# Reading the interface between a minibinder and chorismate mutase

The starting design is a helical minibinder of 64 residues that rests its second and third helices against a bacterial chorismate mutase. All structures here are modeled, and the effects on binding are computed estimates that no experiment has tested.

Target sequence: MGWGIRGIRGATTVEENSAAAIEQAVVELLEELSRRNRLNCADIGCVIFTATADLDAIFPSQAARLNLPGWEQVALLDLTQMAVPGSLPRCVRVLLQVNTDLPQQAIHHVYLRGAQHLRPDRLPVSN

Starting binder: NNESGLSEEEIVEIAARIVAEVEILHGKPISEKTAKYLFRFAARDLKDGISPDEIIDNLLYVLR

Predicted structure:
Amino acid sequence: MGWGIRGIRGATTVEENSAAAIEQAVVELLEELSRRNRLNCADIGCVIFTATADLDAIFPSQAARLNLPGWEQVALLDLTQMAVPGSLPRCVRVLLQVNTDLPQQAIHHVYLRGAQHLRPDRLPVSN
Amino acid sequence: NNESGLSEEEIVEIAARIVAEVEILHGKPISEKTAKYLFRFAARDLKDGISPDEIIDNLLYVLR
């Protein structure tokens, strides 16, 4: 029950392939992930971003380092998202590995904008 | 969505006071960029109905 390693997932979509649009979407996603999980950058082990191939104007990791206090110290990696036919275009996904005292079921995964369809419990089935 | 019962004006005022208190308790100056970052967190937490004391504790934890 003490501190342990937890994975946190997130995704969002980007309006267009420009540095400004990618920065806005990535910052929005990371702020919400940070807020809902009370993240301290010192407790983040690593962060892996994936971006679909149609997003190449700036690295998501660079968007984080430029805009978010403390993210300069975080281990970040950017990958190209696997291209699966029919999958969501202009999508940034993120996986954080964090040290926390939260159990896995208390972790808040975050899916924003067009990526809300990637998490079944966020679908409008209950409404 | 505003689950707090607070007006927008009250949220802005309380969030600003939270950030000011966090800076005092943190004991080190925070940059304008960091202060704006913390303000956005506080305002959103207030809208979610989280108490100012809990928000202060969360932001101090985030800054450490």

Binder helix 2 lies along a charged target helix. Its R40 and R44 form salt bridges with target E31 and E32, respectively, while D45 and D48 pair with target R35. F41 lies against target E31, S34 and R35, and Y37 spans from target E31 to the target's loop residues L68 and P69. On helix 3, N58 and V62 meet target R38, and the terminal R64 reaches target N40 and D43.

Target residues are always labeled as such; all others belong to the binder. Each variant is made from, and compared with, the baseline, meaning the best design so far.

## The charged face of helix 2

The first variant carries K33Q and R40L. Applied to the baseline, these mutations are predicted to disfavor binding. K33 only grazes target L66 and N67, whereas R40 has a salt bridge to target E31 that leucine cannot form. Losing that pair is a plausible cause, but the variant cannot be placed reliably on the target, so its new contacts are unknown.

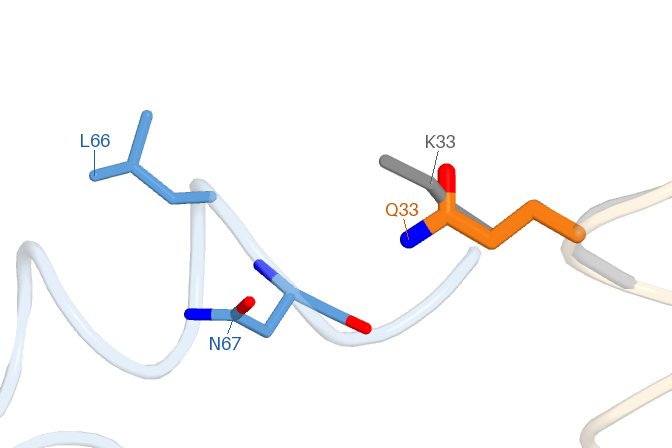
K33Q overlaid on the baseline pose near target L66 and N67, with the old side chain gray, the new one orange and target residues blue. In every panel, a dashed line is a polar contact in that particular model; a bond that most other predictions lack is treated as absent in the text.

Once R44Y and Y61A are made, the modeled interaction is undermined. R44 pairs with target E32 while lying against the like-charged target R35. Tyrosine would remove both the attraction and the possible repulsion, and alanine would give up Y61's faint contacts with target W3, R38 and N40. With no dependable pose, these effects cannot be weighed.

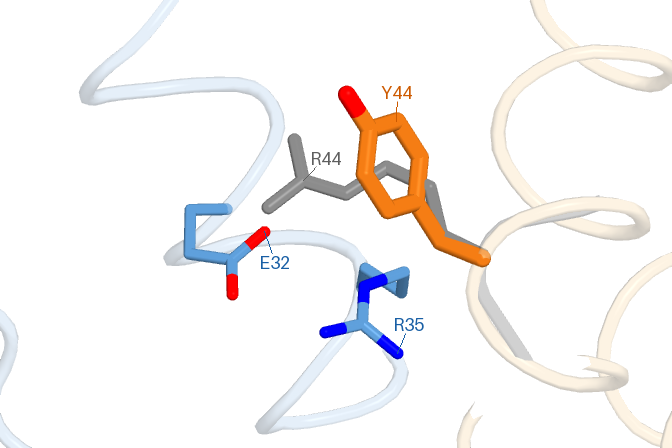
R44Y overlaid on the baseline pose, with target E32 and R35.

The D45V and D48N variant's affinity is estimated to be lower than the baseline's. Both aspartates pair with target R35, and both replacements are neutral. The new arrangement is uncertain, but the result suggests that this arginine prefers negatively charged partners.

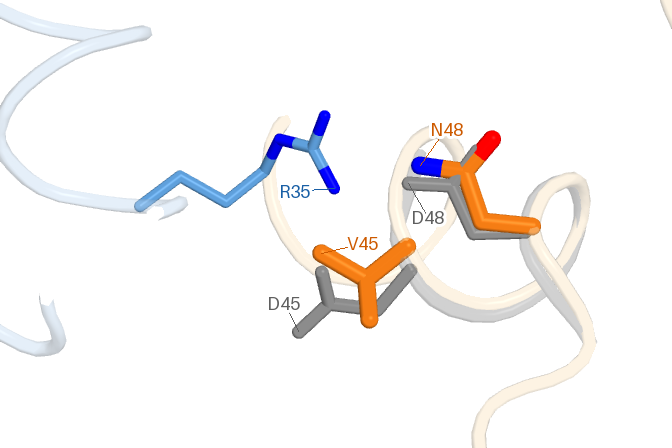
D45V and D48N beside target R35, shown in the baseline pose.

With D45A and Y61F applied, binding is expected to be reduced. Alanine deletes a carboxylate facing target R35, and phenylalanine removes the hydroxyl from a tyrosine at the rim of the site. The charge loss looks the likelier cause, although the modeled complex is too uncertain to confirm it.

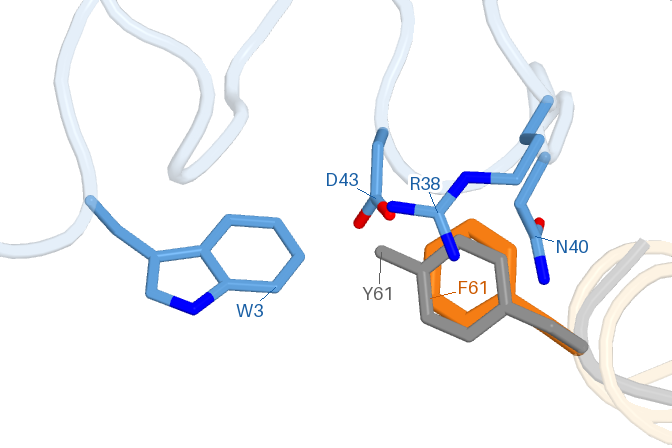
Y61F in the baseline pose, with target W3, R38, N40 and D43.

For R44E with Y61Q, predicted affinity is diminished. In the starting arrangement, glutamate at 44 would face target E32 and turn an attraction into a repulsion, which the nearby target R35 may not offset. Glutamine also removes the ring at 61. The variant's own contacts remain unresolved.

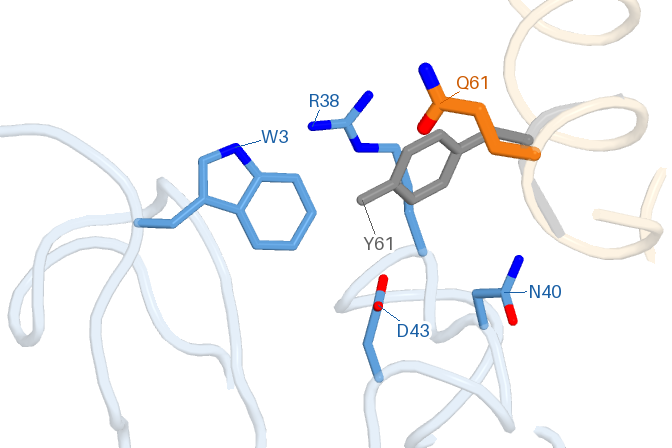
Y61Q superimposed on the baseline, near target W3, R38, N40 and D43.

## The binder's tail and the middle of the site

The computed interaction suffers in the L63F and R64K variant. L63 only brushes target N40, while R64 rests on it and pairs with target D43. Lysine keeps the charge but lacks arginine's broad hydrogen-bonding group, and phenylalanine adds bulk. Either could matter, and no trustworthy pose distinguishes them.

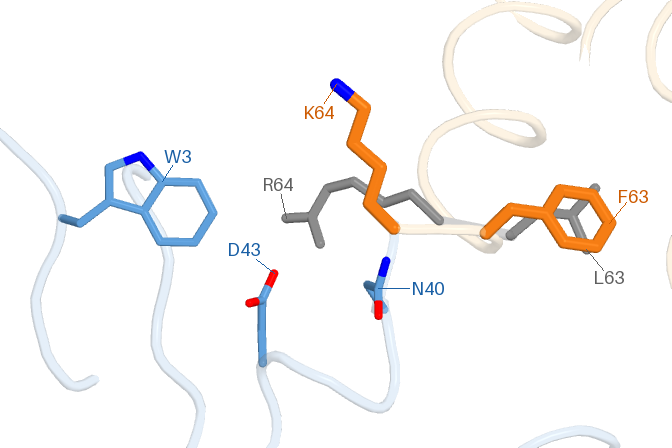
L63F and R64K in the baseline pose, with target W3, N40 and D43.

Applied together, Y37S and Y61A are predicted to disfavor binding. Serine is probably too short to cover target E31, L68 and P69 as Y37 does. Lost packing is a reasonable inference, though the ring at 61 disappears too and the binder's placement is unclear.

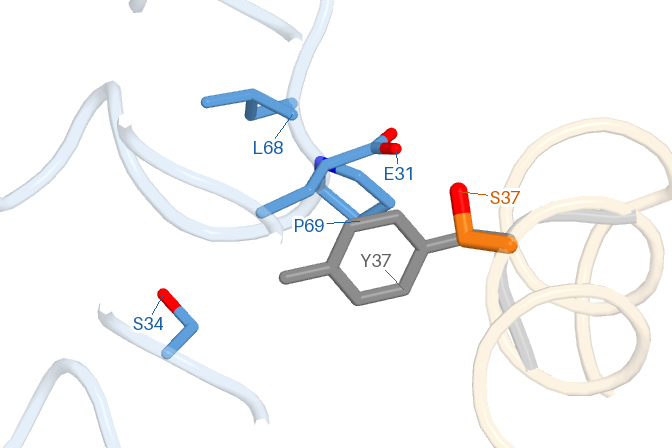
Y37S overlaid on the baseline, with target E31, S34, L68 and P69.

Once R40K and D45S are made, the predicted interaction is weakened. Lysine could in principle still pair with target E31, but serine cannot replace the salt bridge to target R35. No reliable pose emerges, yet the outcome fits the other variants that remove the acid at 45.

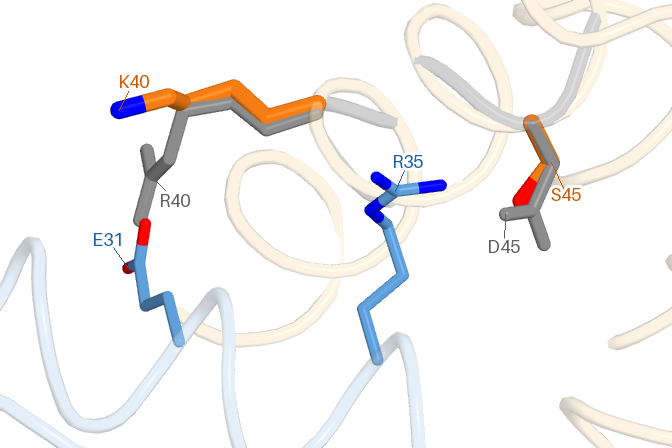
R40K and D45S in the baseline pose, with target E31 and R35.

The F41W and N58S variant's affinity is estimated to be far higher than the baseline's. Where phenylalanine lies against target E31, S34 and R35, tryptophan covers target S34, R35 and R38. S58 still touches target R38 but lacks the hydrogen bond that N58 makes. Elsewhere, K33 settles against target N67, and the backbone of R64 gains a hydrogen bond to target N40.

The broad indole ring plausibly suits the long side chains and flat charged ends of arginines, and a smaller residue at 58 may leave it room. Neither mutation is tested alone, so the credit belongs to the pair. Both are carried into the new baseline.

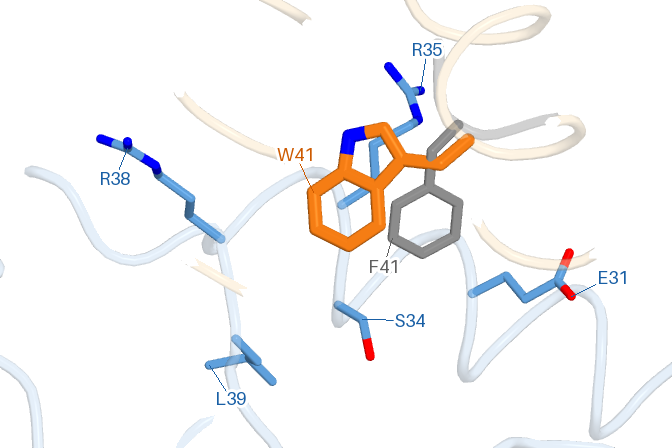
F41W with target E31, S34, R35, R38 and L39.

## The edges of the interface

With K33S and D48E applied, binding is expected to be greatly reduced. K33 lies along target N67, L68 and P69, whereas serine makes no lasting contact. E48 keeps the salt bridge to target R35, but the longer side chain brings its negative charge near target E32. The R64 backbone bond to target N40 also goes. Lost packing and added repulsion may both contribute.

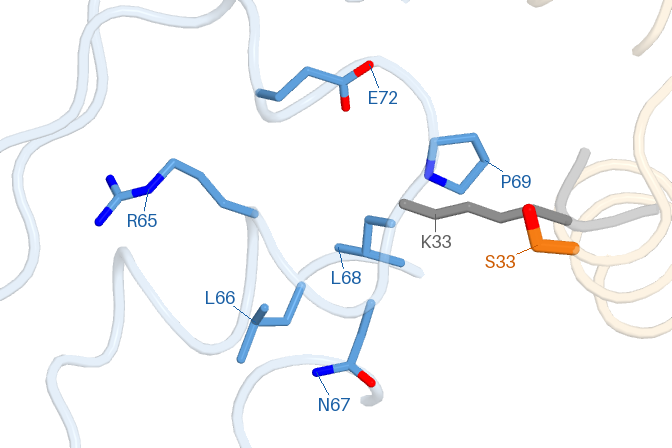
K33S with target residues R65 through P69 and E72.

For I24R with V62S, predicted affinity is improved, and this variant becomes the baseline. Position 24, on helix 1, has no stable target contact before or after. Position 62 stays peripheral, grazing target L39 and N40 but no longer target R38. The main changes are indirect: D45 gains a salt bridge to target R38, Y61 rests against target N40, and R44 no longer holds its charge close to target R35. A small resettling may be responsible, but the contacts do not show how either mutation would cause it.

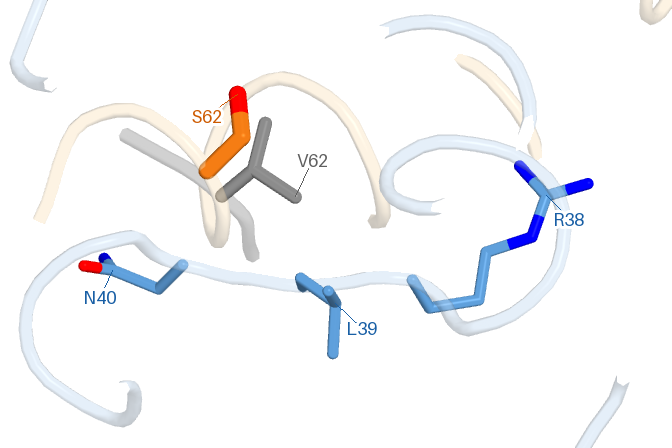
V62S with target R38, L39 and N40.

## The aromatic residues of helix 2 and their neighbors

The modeled interaction suffers greatly in the Y37H and R44L variant. Histidine hydrogen-bonds to target E31 and still touches target P69, but it loses target L68. Leucine keeps the packing against target R35 while giving up the salt bridges that R44 makes in this baseline to target E31 and E32. The new hydrogen bond apparently cannot repay the combined loss of coverage and charge.

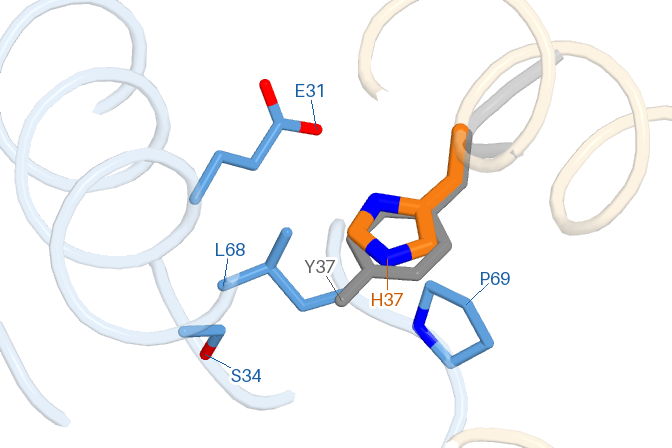
Y37H with target E31, S34, L68 and P69.

Applied to the baseline, W41M and D45N are predicted to strongly disfavor binding. Methionine touches target E31 and R35, giving up tryptophan's contacts with target S34 and R38. Asparagine offers a hydrogen bond to target R35 in place of salt bridges to target R35 and R38. A baseline hydrogen bond from S58 to target R38 also disappears, so disengagement from that arginine may be much of the cost.

Farther off, K33 trades a hydrogen bond to the backbone of target L66 for one to that of target R65 and pairs with target E72, while R40 adds packing against target E31. A variant can thus gain contacts and still fare much worse.

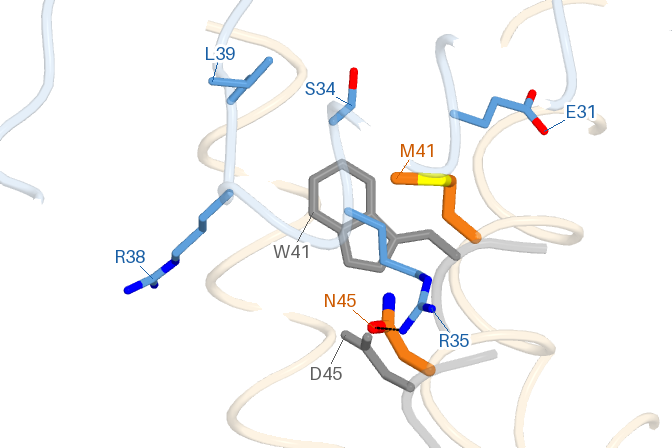
W41M and D45N with target E31, S34, R35, R38 and L39.

Once W41Y and D45N are made, the computed interaction is severely undermined, and no convincing pose is found. Tyrosine is aromatic but offers target R35 and R38 less surface than tryptophan. Because both replacements of W41 come with D45N, the cost of changing the ring cannot be separated from that of neutralizing the acid.

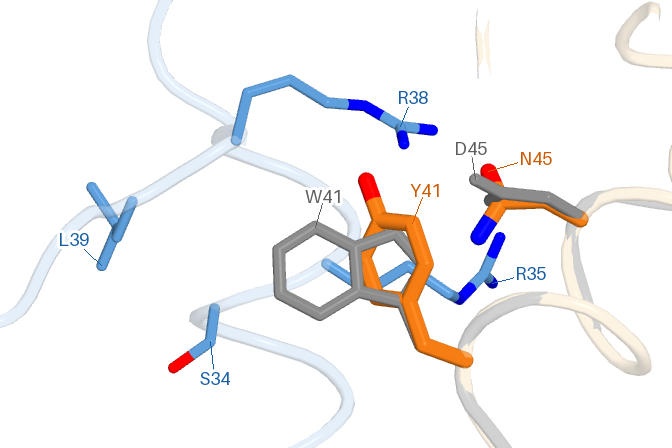
W41Y and D45N in the baseline pose, with target S34, R35, R38 and L39.

The K33G and Y37A variant's affinity is estimated to be far lower than the baseline's. Glycine loses K33's bond to the backbone of target L66 and its packing along target N67 to P69. Alanine only skims target E31, leaving neither position in touch with target L68 or P69. This loop seems to need side chains with reach, and glycine may also loosen the binder's helix.

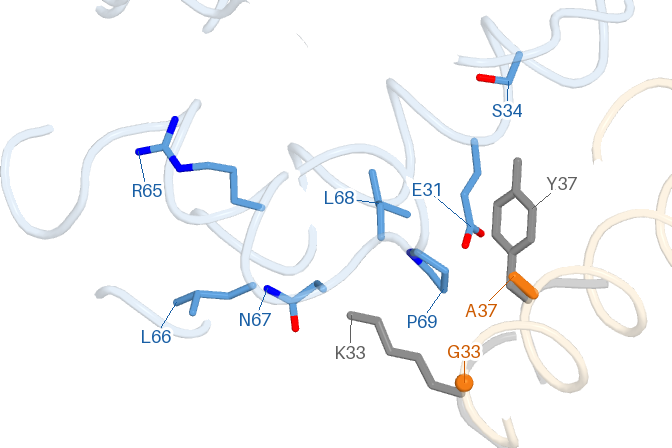
K33G and Y37A with target E31, S34 and R65 through P69.

## The target loops on either side

With R44E and Y61M applied, binding is expected to fall sharply. In the baseline, Y61 rests on target N40, bonds to it through the backbone and also hydrogen-bonds to target D43. Methionine lacks tyrosine's hydroxyl, and E44 would confront target E31 and E32. The new geometry is uncertain, but repulsion would fit both variants containing R44E.

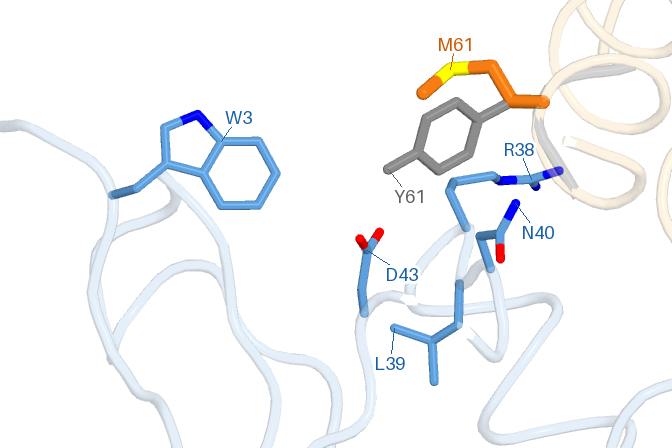
Y61M overlaid on the baseline, with target W3, R38, L39, N40 and D43.

For Y37R with Y61L, predicted affinity is greatly diminished. Arginine might pair with target E31, but it probably suits the nonpolar target L68 and P69 less well than a ring does. Leucine's side chain cannot hydrogen-bond to target D43. Without a credible pose, neither explanation can be singled out.

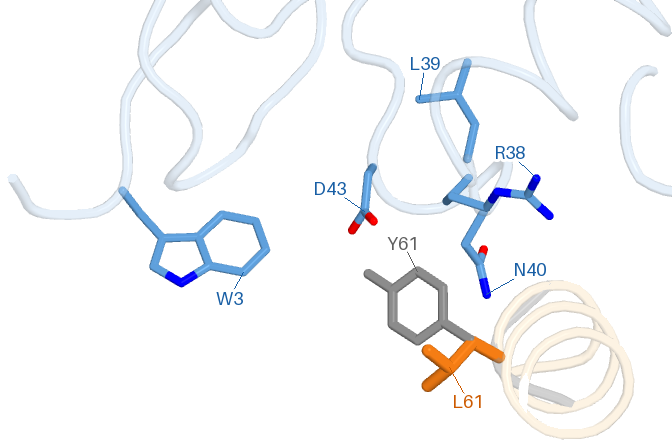
Y61L in the baseline pose, with target W3, R38, L39, N40 and D43.

The computed interaction suffers heavily in the K33S and D45M variant. Its placement is unresolved, but serine probably falls short of target L66 to P69, as before, and methionine cannot form salt bridges with target R35 or R38. Separate parts of the interface are likely weakened at once.

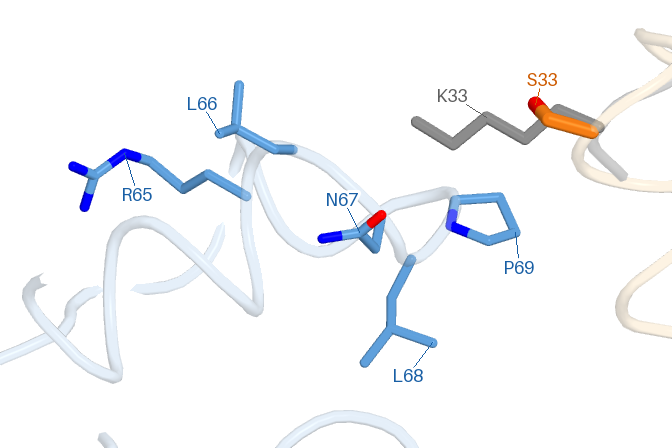
K33S superimposed on the baseline, with target R65 through P69.

Applied to the baseline, Y61K and L63I are predicted to favor binding, and both are kept. K61 retains the backbone hydrogen bond to target N40 but loses tyrosine's packing there and its bond to target D43. I63, like the leucine before it, hardly meets target N40. Meanwhile the backbone of S62 gains a hydrogen bond to target N40, and R44 loses its salt bridge to target E32. The end of helix 3 may sit better against the loop, though the contacts explain the gain only in part.

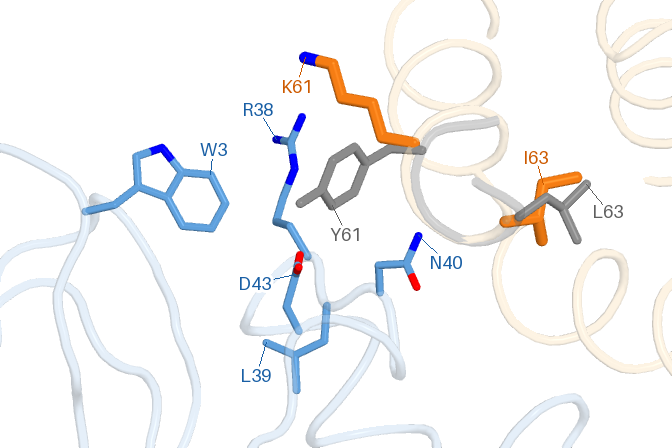
Y61K and L63I with target W3, R38, L39, N40 and D43.

## The interface as a whole

The best design combines I24R, F41W, N58S, Y61K, V62S and L63I. Its interface is modeled with confidence, and it is predicted to bind far better than the starting design.

Final binder: NNESGLSEEEIVEIAARIVAEVERLHGKPISEKTAKYLFRWAARDLKDGISPDEIIDSLLKSIR

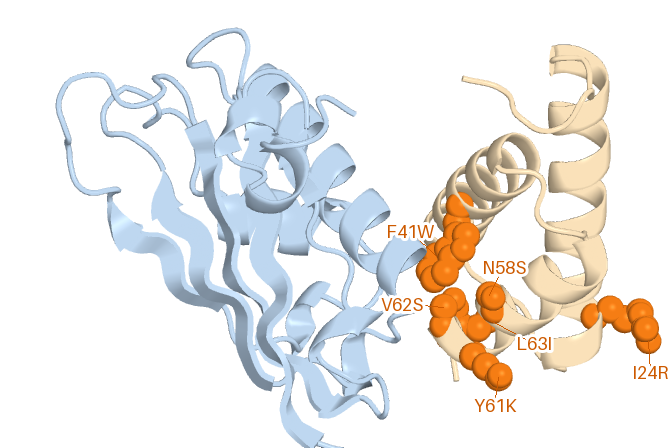
The final complex, with the target pale blue, the binder pale orange and side chains that differ from the start as orange spheres.

The predictions favor a binder whose helix 2 carries most of the interface, although the mutations come in pairs and each position's role is therefore inferred. At the center, they favor tryptophan at 41 across target S34, R35 and R38, together with a small polar serine at 58 beside target R38. Around it, they favor matched charges: arginines at 40 and 44 toward target E31, and aspartates at 45 and 48 toward target R35.

On one flank, a long lysine at 33 and a tyrosine at 37 cover target L66 to P69. On the other, positions 61 and 62 hold target N40 through their backbones, and lysine and serine serve well there with no ring required. The changes to avoid, by these predictions, are neutralizing D45, removing or reversing the charge at 44, shortening 33, and replacing Y37 or W41 with side chains that offer less flat surface.